Researcher: The target is DNA polymerase III subunit chi from Methylococcales: MPAIDFYILSTTSEQKRYQFVCKLAEKIFRQKQKAFFLTPSIEASENLDNLLWTFRSGSFIPHQILQKNTSSFYDQLLISNHGVPEDWRGTLVNLTQQLVPNIEKLSRIIEIIDDNEVCRKEGRQRYRHYKEMNLIPNTHKI

The starting design is a 67-residue minibinder: GEEERRRYFAMWLAKARSLAEKIKKASPEERKKLVALLTQIGENLAAFFGSEEPVEIVERLIEEALQ

The predicted pose of the binder on its target:
Amino acid sequence: MPAIDFYILSTTSEQKRYQFVCKLAEKIFRQKQKAFFLTPSIEASENLDNLLWTFRSGSFIPHQILQKNTSSFYDQLLISNHGVPEDWRGTLVNLTQQLVPNIEKLSRIIEIIDDNEVCRKEGRQRYRHYKEMNLIPNTHKI
Amino acid sequence: GEEERRRYFAMWLAKARSLAEKIKKASPEERKKLVALLTQIGENLAAFFGSEEPVEIVERLIEEALQ
Repeated sequence: MPAIDFYILSTTSEQKRYQFVCKLAEKIFRQKQKAFFLTPSIEASENLDNLLWTFRSGSFIPHQILQKNTSSFYDQLLISNHGVPEDWRGTLVNLTQQLVPNIEKLSRIIEIIDDNEVCRKEGRQRYRHYKEMNLIPNTHKI
Repeated sequence: GEEERRRYFAMWLAKARSLAEKIKKASPEERKKLVALLTQIGENLAAFFGSEEPVEIVERLIEEALQ
């Protein structure tokens, strides 16, 4: 069963939310860990990809957007809007507003909640769902 | 190491070429944004490697894309 982390951001800016996501990606990479970033759309995937390339001058954060025909994964940071691979066991960063199915094999789920009404409402529902599964979320106010 | 450095450069070059292809097909307004993005990516990688080569490659890719 995964560890559950909620990051609560006091912003309504999608840009600032994704800037935080880039900081998180950098931290995970520096810790030699892997993560799967589940986005709500191809546009969101491409936006995160572009931000990671430009996020910090002189920094390089290896990452890959998964395509339908991607046959090998040598990067530790993966981005997709097509759902989590069945055999993924690492950290999942949920950038959607939906509950991710089949989480029992994951090591960690990271939820990133900004101050937008829909994000708060859907985030509270996922928080309750984790509690109902006897997963006690850790909450981090940013 | 040397293998990791080659892999990073290859990843960056693939991204730069992908952006150059988008620049070829873009409207004038979108093209300006894509050129700025590709230029910034080249500058970041030049700083990362401590070399002007990424900037020179980006400049060539942009010139070719705009022809």

How does it sit?

Modeller: Every structure and effect here is predicted, and none comes from measurement. On the binder's first helix, Tyr8 and Met11 cover the target's loop at Phe60 and Pro62, Trp12 and Lys15 meet the target helix bearing Trp53, and Arg7 reaches target Tyr74 and Asp75. On its second helix, Leu37, Gln40, Ile41, Asn44 and Phe48 follow the target from Asn50 to Phe60.

Researcher: Does the binder substitution A47S improve, impair or maintain binding?

Modeller: It likely maintains it. Ala47 grazes target Ser57 and Gly58, and serine grazes only Gly58, so the hydroxyl seems to add little. The starting design remains the current lead.

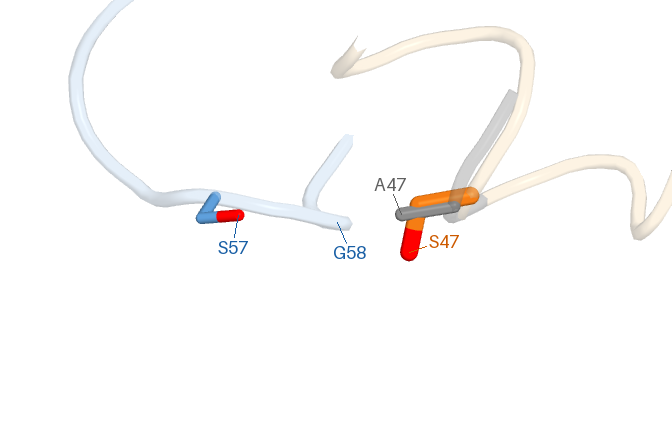
A47S beside target Ser57 and Gly58, with the old side chain gray, the new one orange and target residues blue. In every panel, a dashed line is a polar contact in that particular model; some don't hold up in repeat predictions, and the text doesn't count them.

Researcher: Would K15W compromise the binder's hold?

Modeller: Yes, likely severely. Lys15 forms a salt bridge with target Asp49, hydrogen-bonds to Asn50 and lies against Trp53. Tryptophan brings bulk and no charge, but this mutant cannot be placed reliably, so its contacts are unknown.

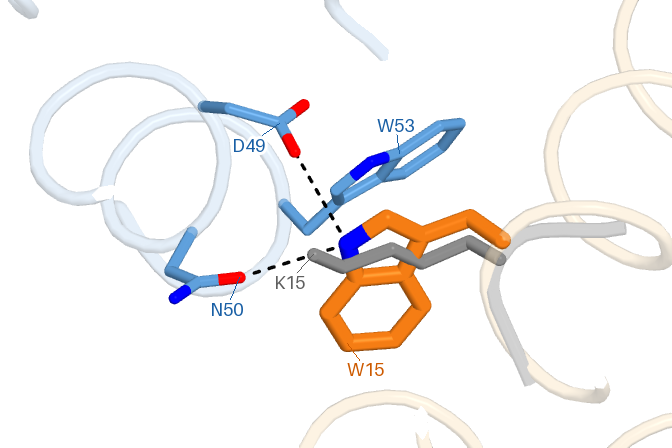
K15W with target Asp49, Asn50 and Trp53.

Researcher: How does predicted affinity change with K15N?

Modeller: It falls sharply, and the modelled placement is again uncertain. Asparagine is polar but neutral, and probably too short to replace lysine's contacts.

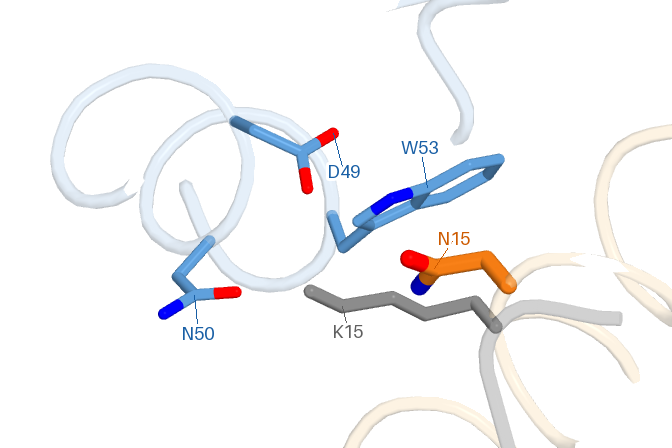
K15N with target Asp49, Asn50 and Trp53.

Researcher: Is K15R harmful or helpful?

Modeller: Very harmful, apparently. Arginine keeps lysine's interactions, yet binder Met11, Ile41 and Phe48 lose touch with target Phe60, Thr54 and Ser59, respectively. Charge alone seems insufficient, and the broader tip may disturb the surrounding fit.

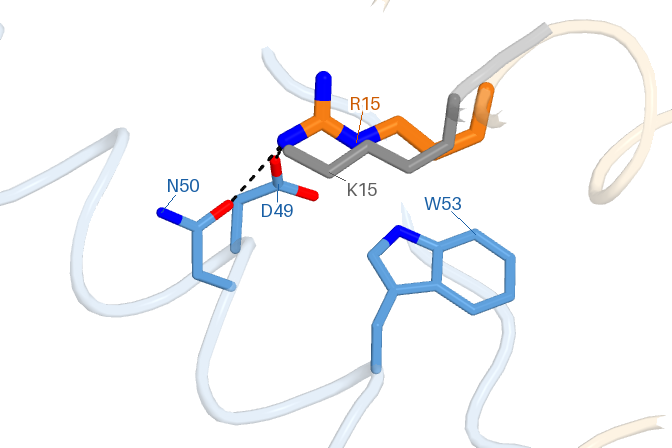
K15R with target Asp49, Asn50 and Trp53.

Researcher: With Y8F, would the complex be more or less stable?

Modeller: About equally stable, by prediction. Phenylalanine rests against target Phe60 and Pro62 as tyrosine does, suggesting that the hydroxyl is dispensable. The current lead keeps Tyr8.

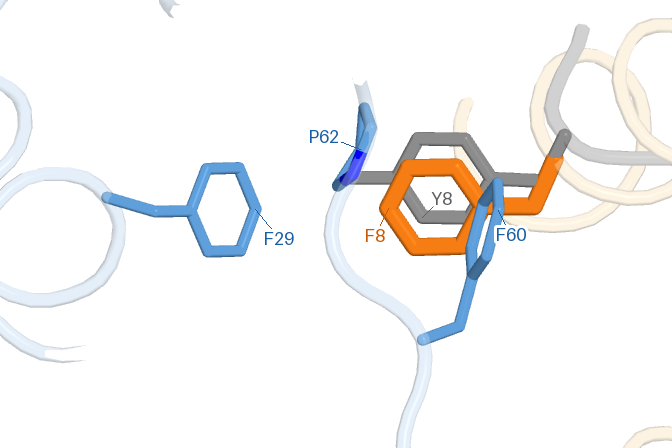
Y8F with target Phe29, Phe60 and Pro62.

Researcher: Estimate what K15H does to binding.

Modeller: It likely impairs it greatly, and no dependable arrangement emerges. Histidine is shorter than lysine and mostly uncharged, so it presumably cannot sustain the bridge to target Asp49.

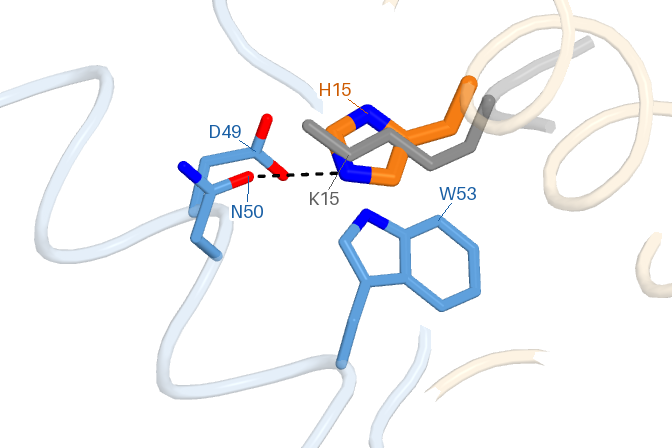
K15H with target Asp49, Asn50 and Trp53.

Researcher: Would L45K loosen the hold on the target?

Modeller: Unlikely; the hold would probably tighten. Leu45, on the second helix, only brushes target Phe60. Lysine lies against both Trp53 and Phe60 and hydrogen-bonds to the target backbone at Ser59. A long hydrocarbon stem with a polar tip plausibly suits aromatic rings beside exposed backbone. Binder Trp12 also reaches Phe60, although Asn44 gives up its bond to the target's Trp53 backbone. This mutant becomes the current lead.

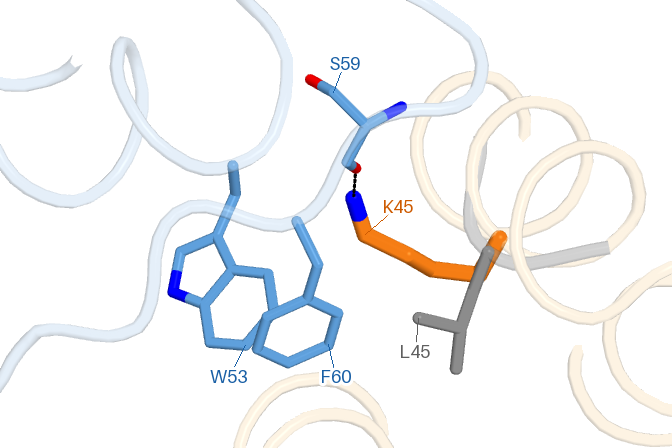
L45K with target Trp53, Ser59 and Phe60.

Researcher: Describe the change in predicted affinity from F48N.

Modeller: It falls. Phe48 spans target Gly58, Ser59 and Phe60, whereas asparagine meets only Gly58, and contacts along the binder's first helix rearrange. The broad ring seems better suited to covering this loop.

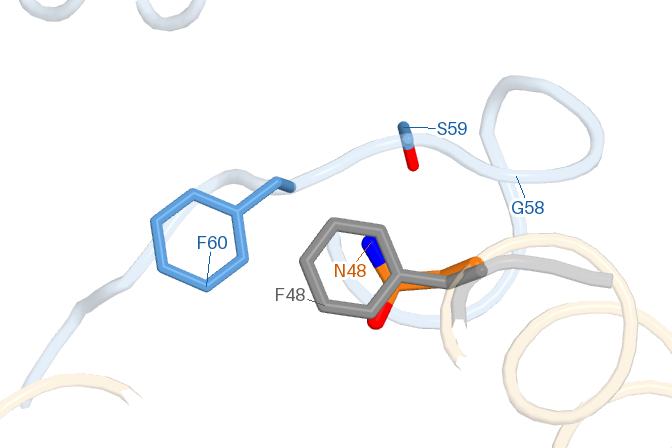
F48N with target Gly58, Ser59 and Phe60.

Researcher: Does N44P help or harm?

Modeller: It is predicted to do great harm. In the current lead, Asn44 touches target Ser57 and hydrogen-bonds to it. Proline stays in contact without that bond and may distort the second helix, which could explain the packing lost at target Thr54 and Phe60.

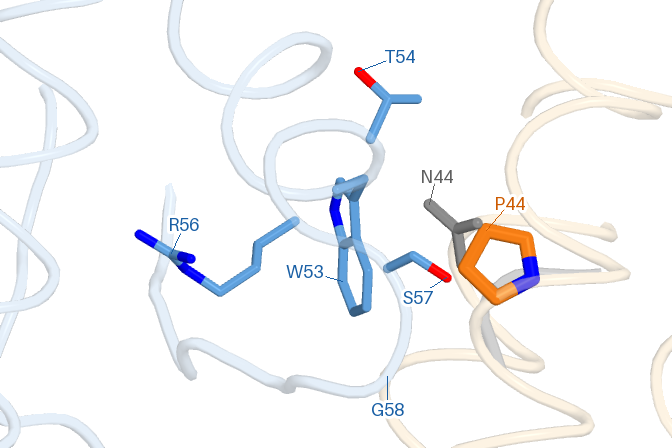
N44P with target Trp53, Thr54 and Ser57.

Researcher: If N44I went in, would the complex be more or less stable?

Modeller: Less stable, by prediction. Isoleucine contacts target Thr54 and Ser57, but its side chain cannot hydrogen-bond. Both substitutions here suggest that asparagine's polar amide matters.

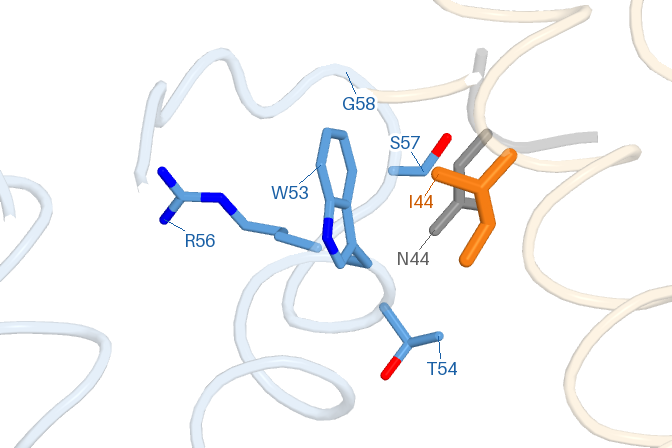
N44I with target Trp53, Thr54 and Ser57.

Researcher: Does Y8L improve, impair or maintain binding?

Modeller: It likely maintains it. Leucine still covers target Phe60 and Pro62, and binder Phe49 gains contact with Phe60. An aromatic ring appears optional at position 8, though the substitution is not carried forward.

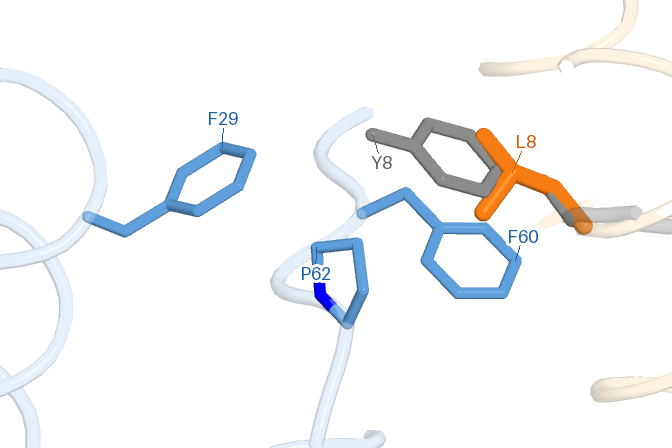
Y8L with target Phe29, Phe60 and Pro62.

Researcher: Would R7S compromise the hold?

Modeller: Unlikely; it probably stays the same. Arg7's salt bridge to target Asp75 disappears, and serine finds no lasting partner. That bridge may be too exposed to water to contribute much. The current lead is unchanged.

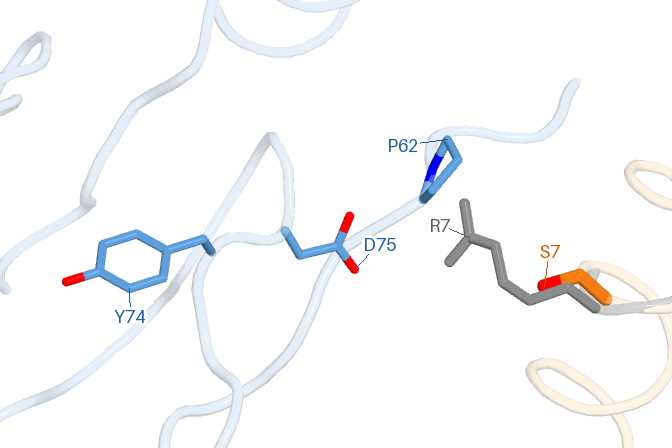
R7S with target Pro62, Tyr74 and Asp75.

Researcher: What happens to predicted affinity with Y8V?

Modeller: It drops steeply. Valine retains target Phe60 but misses Pro62, while binder Met11 also loses Pro62 and Trp12 loses Phe60. Since phenylalanine and leucine are tolerated, valine is probably too short, and its branching near the backbone may suit the helix poorly.

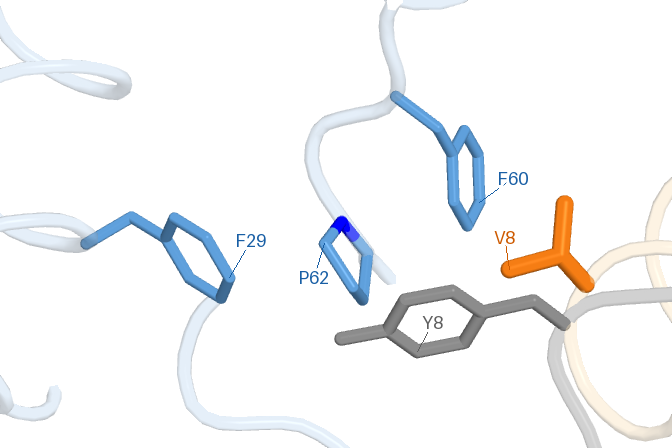
Y8V with target Phe29, Phe60 and Pro62.

Researcher: Is Q40D harmful or helpful?

Modeller: Harmful, apparently. Gln40 leans on target Thr54, which the shorter, charged aspartate hardly reaches. Binder Met11, Trp12 and Lys45 also lose target Phe60, and new contacts from the first helix do not seem to compensate.

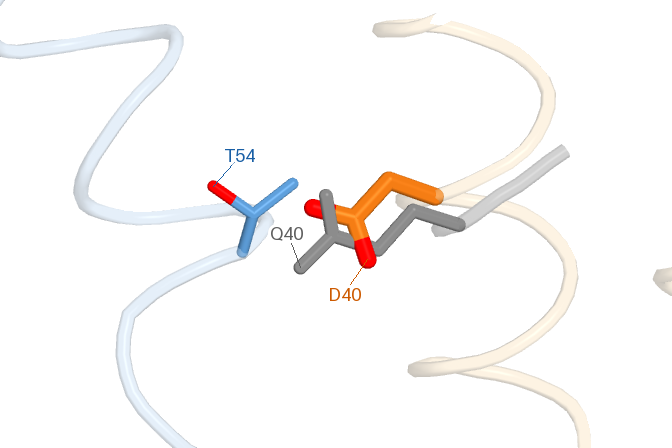
Q40D with target Thr54.

Researcher: Would W12F make the complex more or less stable?

Modeller: More stable, as modelled. Trp12 touches target Trp53 and Phe60; phenylalanine keeps only Trp53, while binder Phe49 now meets Phe60. The smaller ring may let its neighbours settle better, though the contacts alone do not clearly explain the gain. This mutant becomes the current lead.

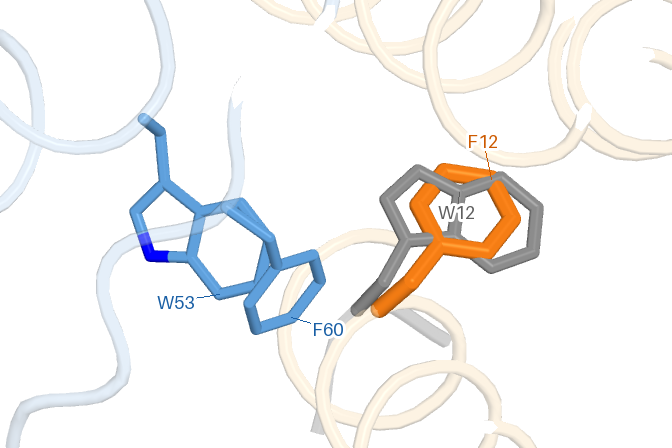
W12F with target Trp53 and Phe60.

Researcher: Estimate the effect of A47L on binding.

Modeller: Binding is likely maintained. Leucine, like alanine, merely skims target Ser57 and Gly58. Binder Asn44 gains a hydrogen bond to Ser57 without evident benefit, and the current lead keeps Ala47.

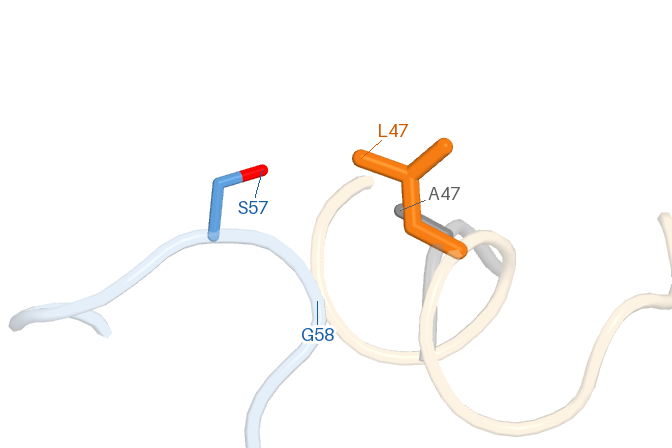
A47L with target Ser57 and Gly58.

Researcher: Which design is best overall?

Modeller: The one carrying L45K and W12F, which has a confidently modelled interface and is predicted to bind far better than the start: GEEERRRYFAMFLAKARSLAEKIKKASPEERKKLVALLTQIGENKAAFFGSEEPVEIVERLIEEALQ

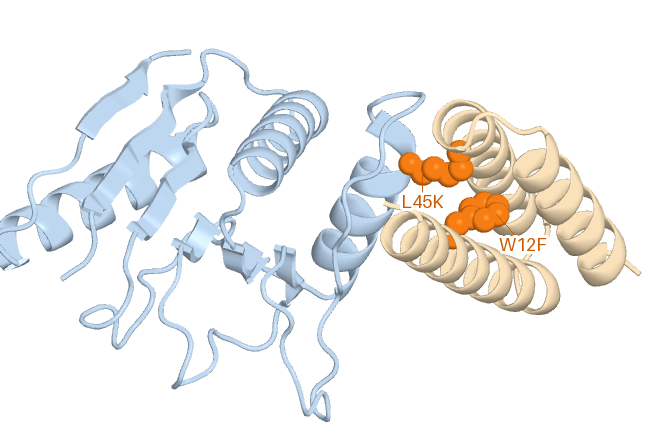
The whole final complex, with the target pale blue, the binder pale orange and the side chains changed by L45K and W12F as orange spheres.

Researcher: What does this target want from a binder?

Modeller: The predictions favor hydrophobic cover over target Trp53, Phe60 and Pro62. On the binder, that means tyrosine, phenylalanine or leucine at position 8, phenylalanine over tryptophan at 12, and Phe48 across the loop. Binder Met11, Ile41 and Phe49 also make contact, though their preferences are untested.

They also favor well-fitted polar side chains around that patch: Lys15 for target Asp49 and Asn50, Lys45 for the target's aromatic rings and Ser59 backbone, Asn44 beside target Ser57, and Gln40 against target Thr54. Binder positions 7 and 47 appear tolerant. The predictions argue against replacing Lys15, even with arginine, and against valine at 8, aspartate at 40, proline or isoleucine at 44, and asparagine at 48.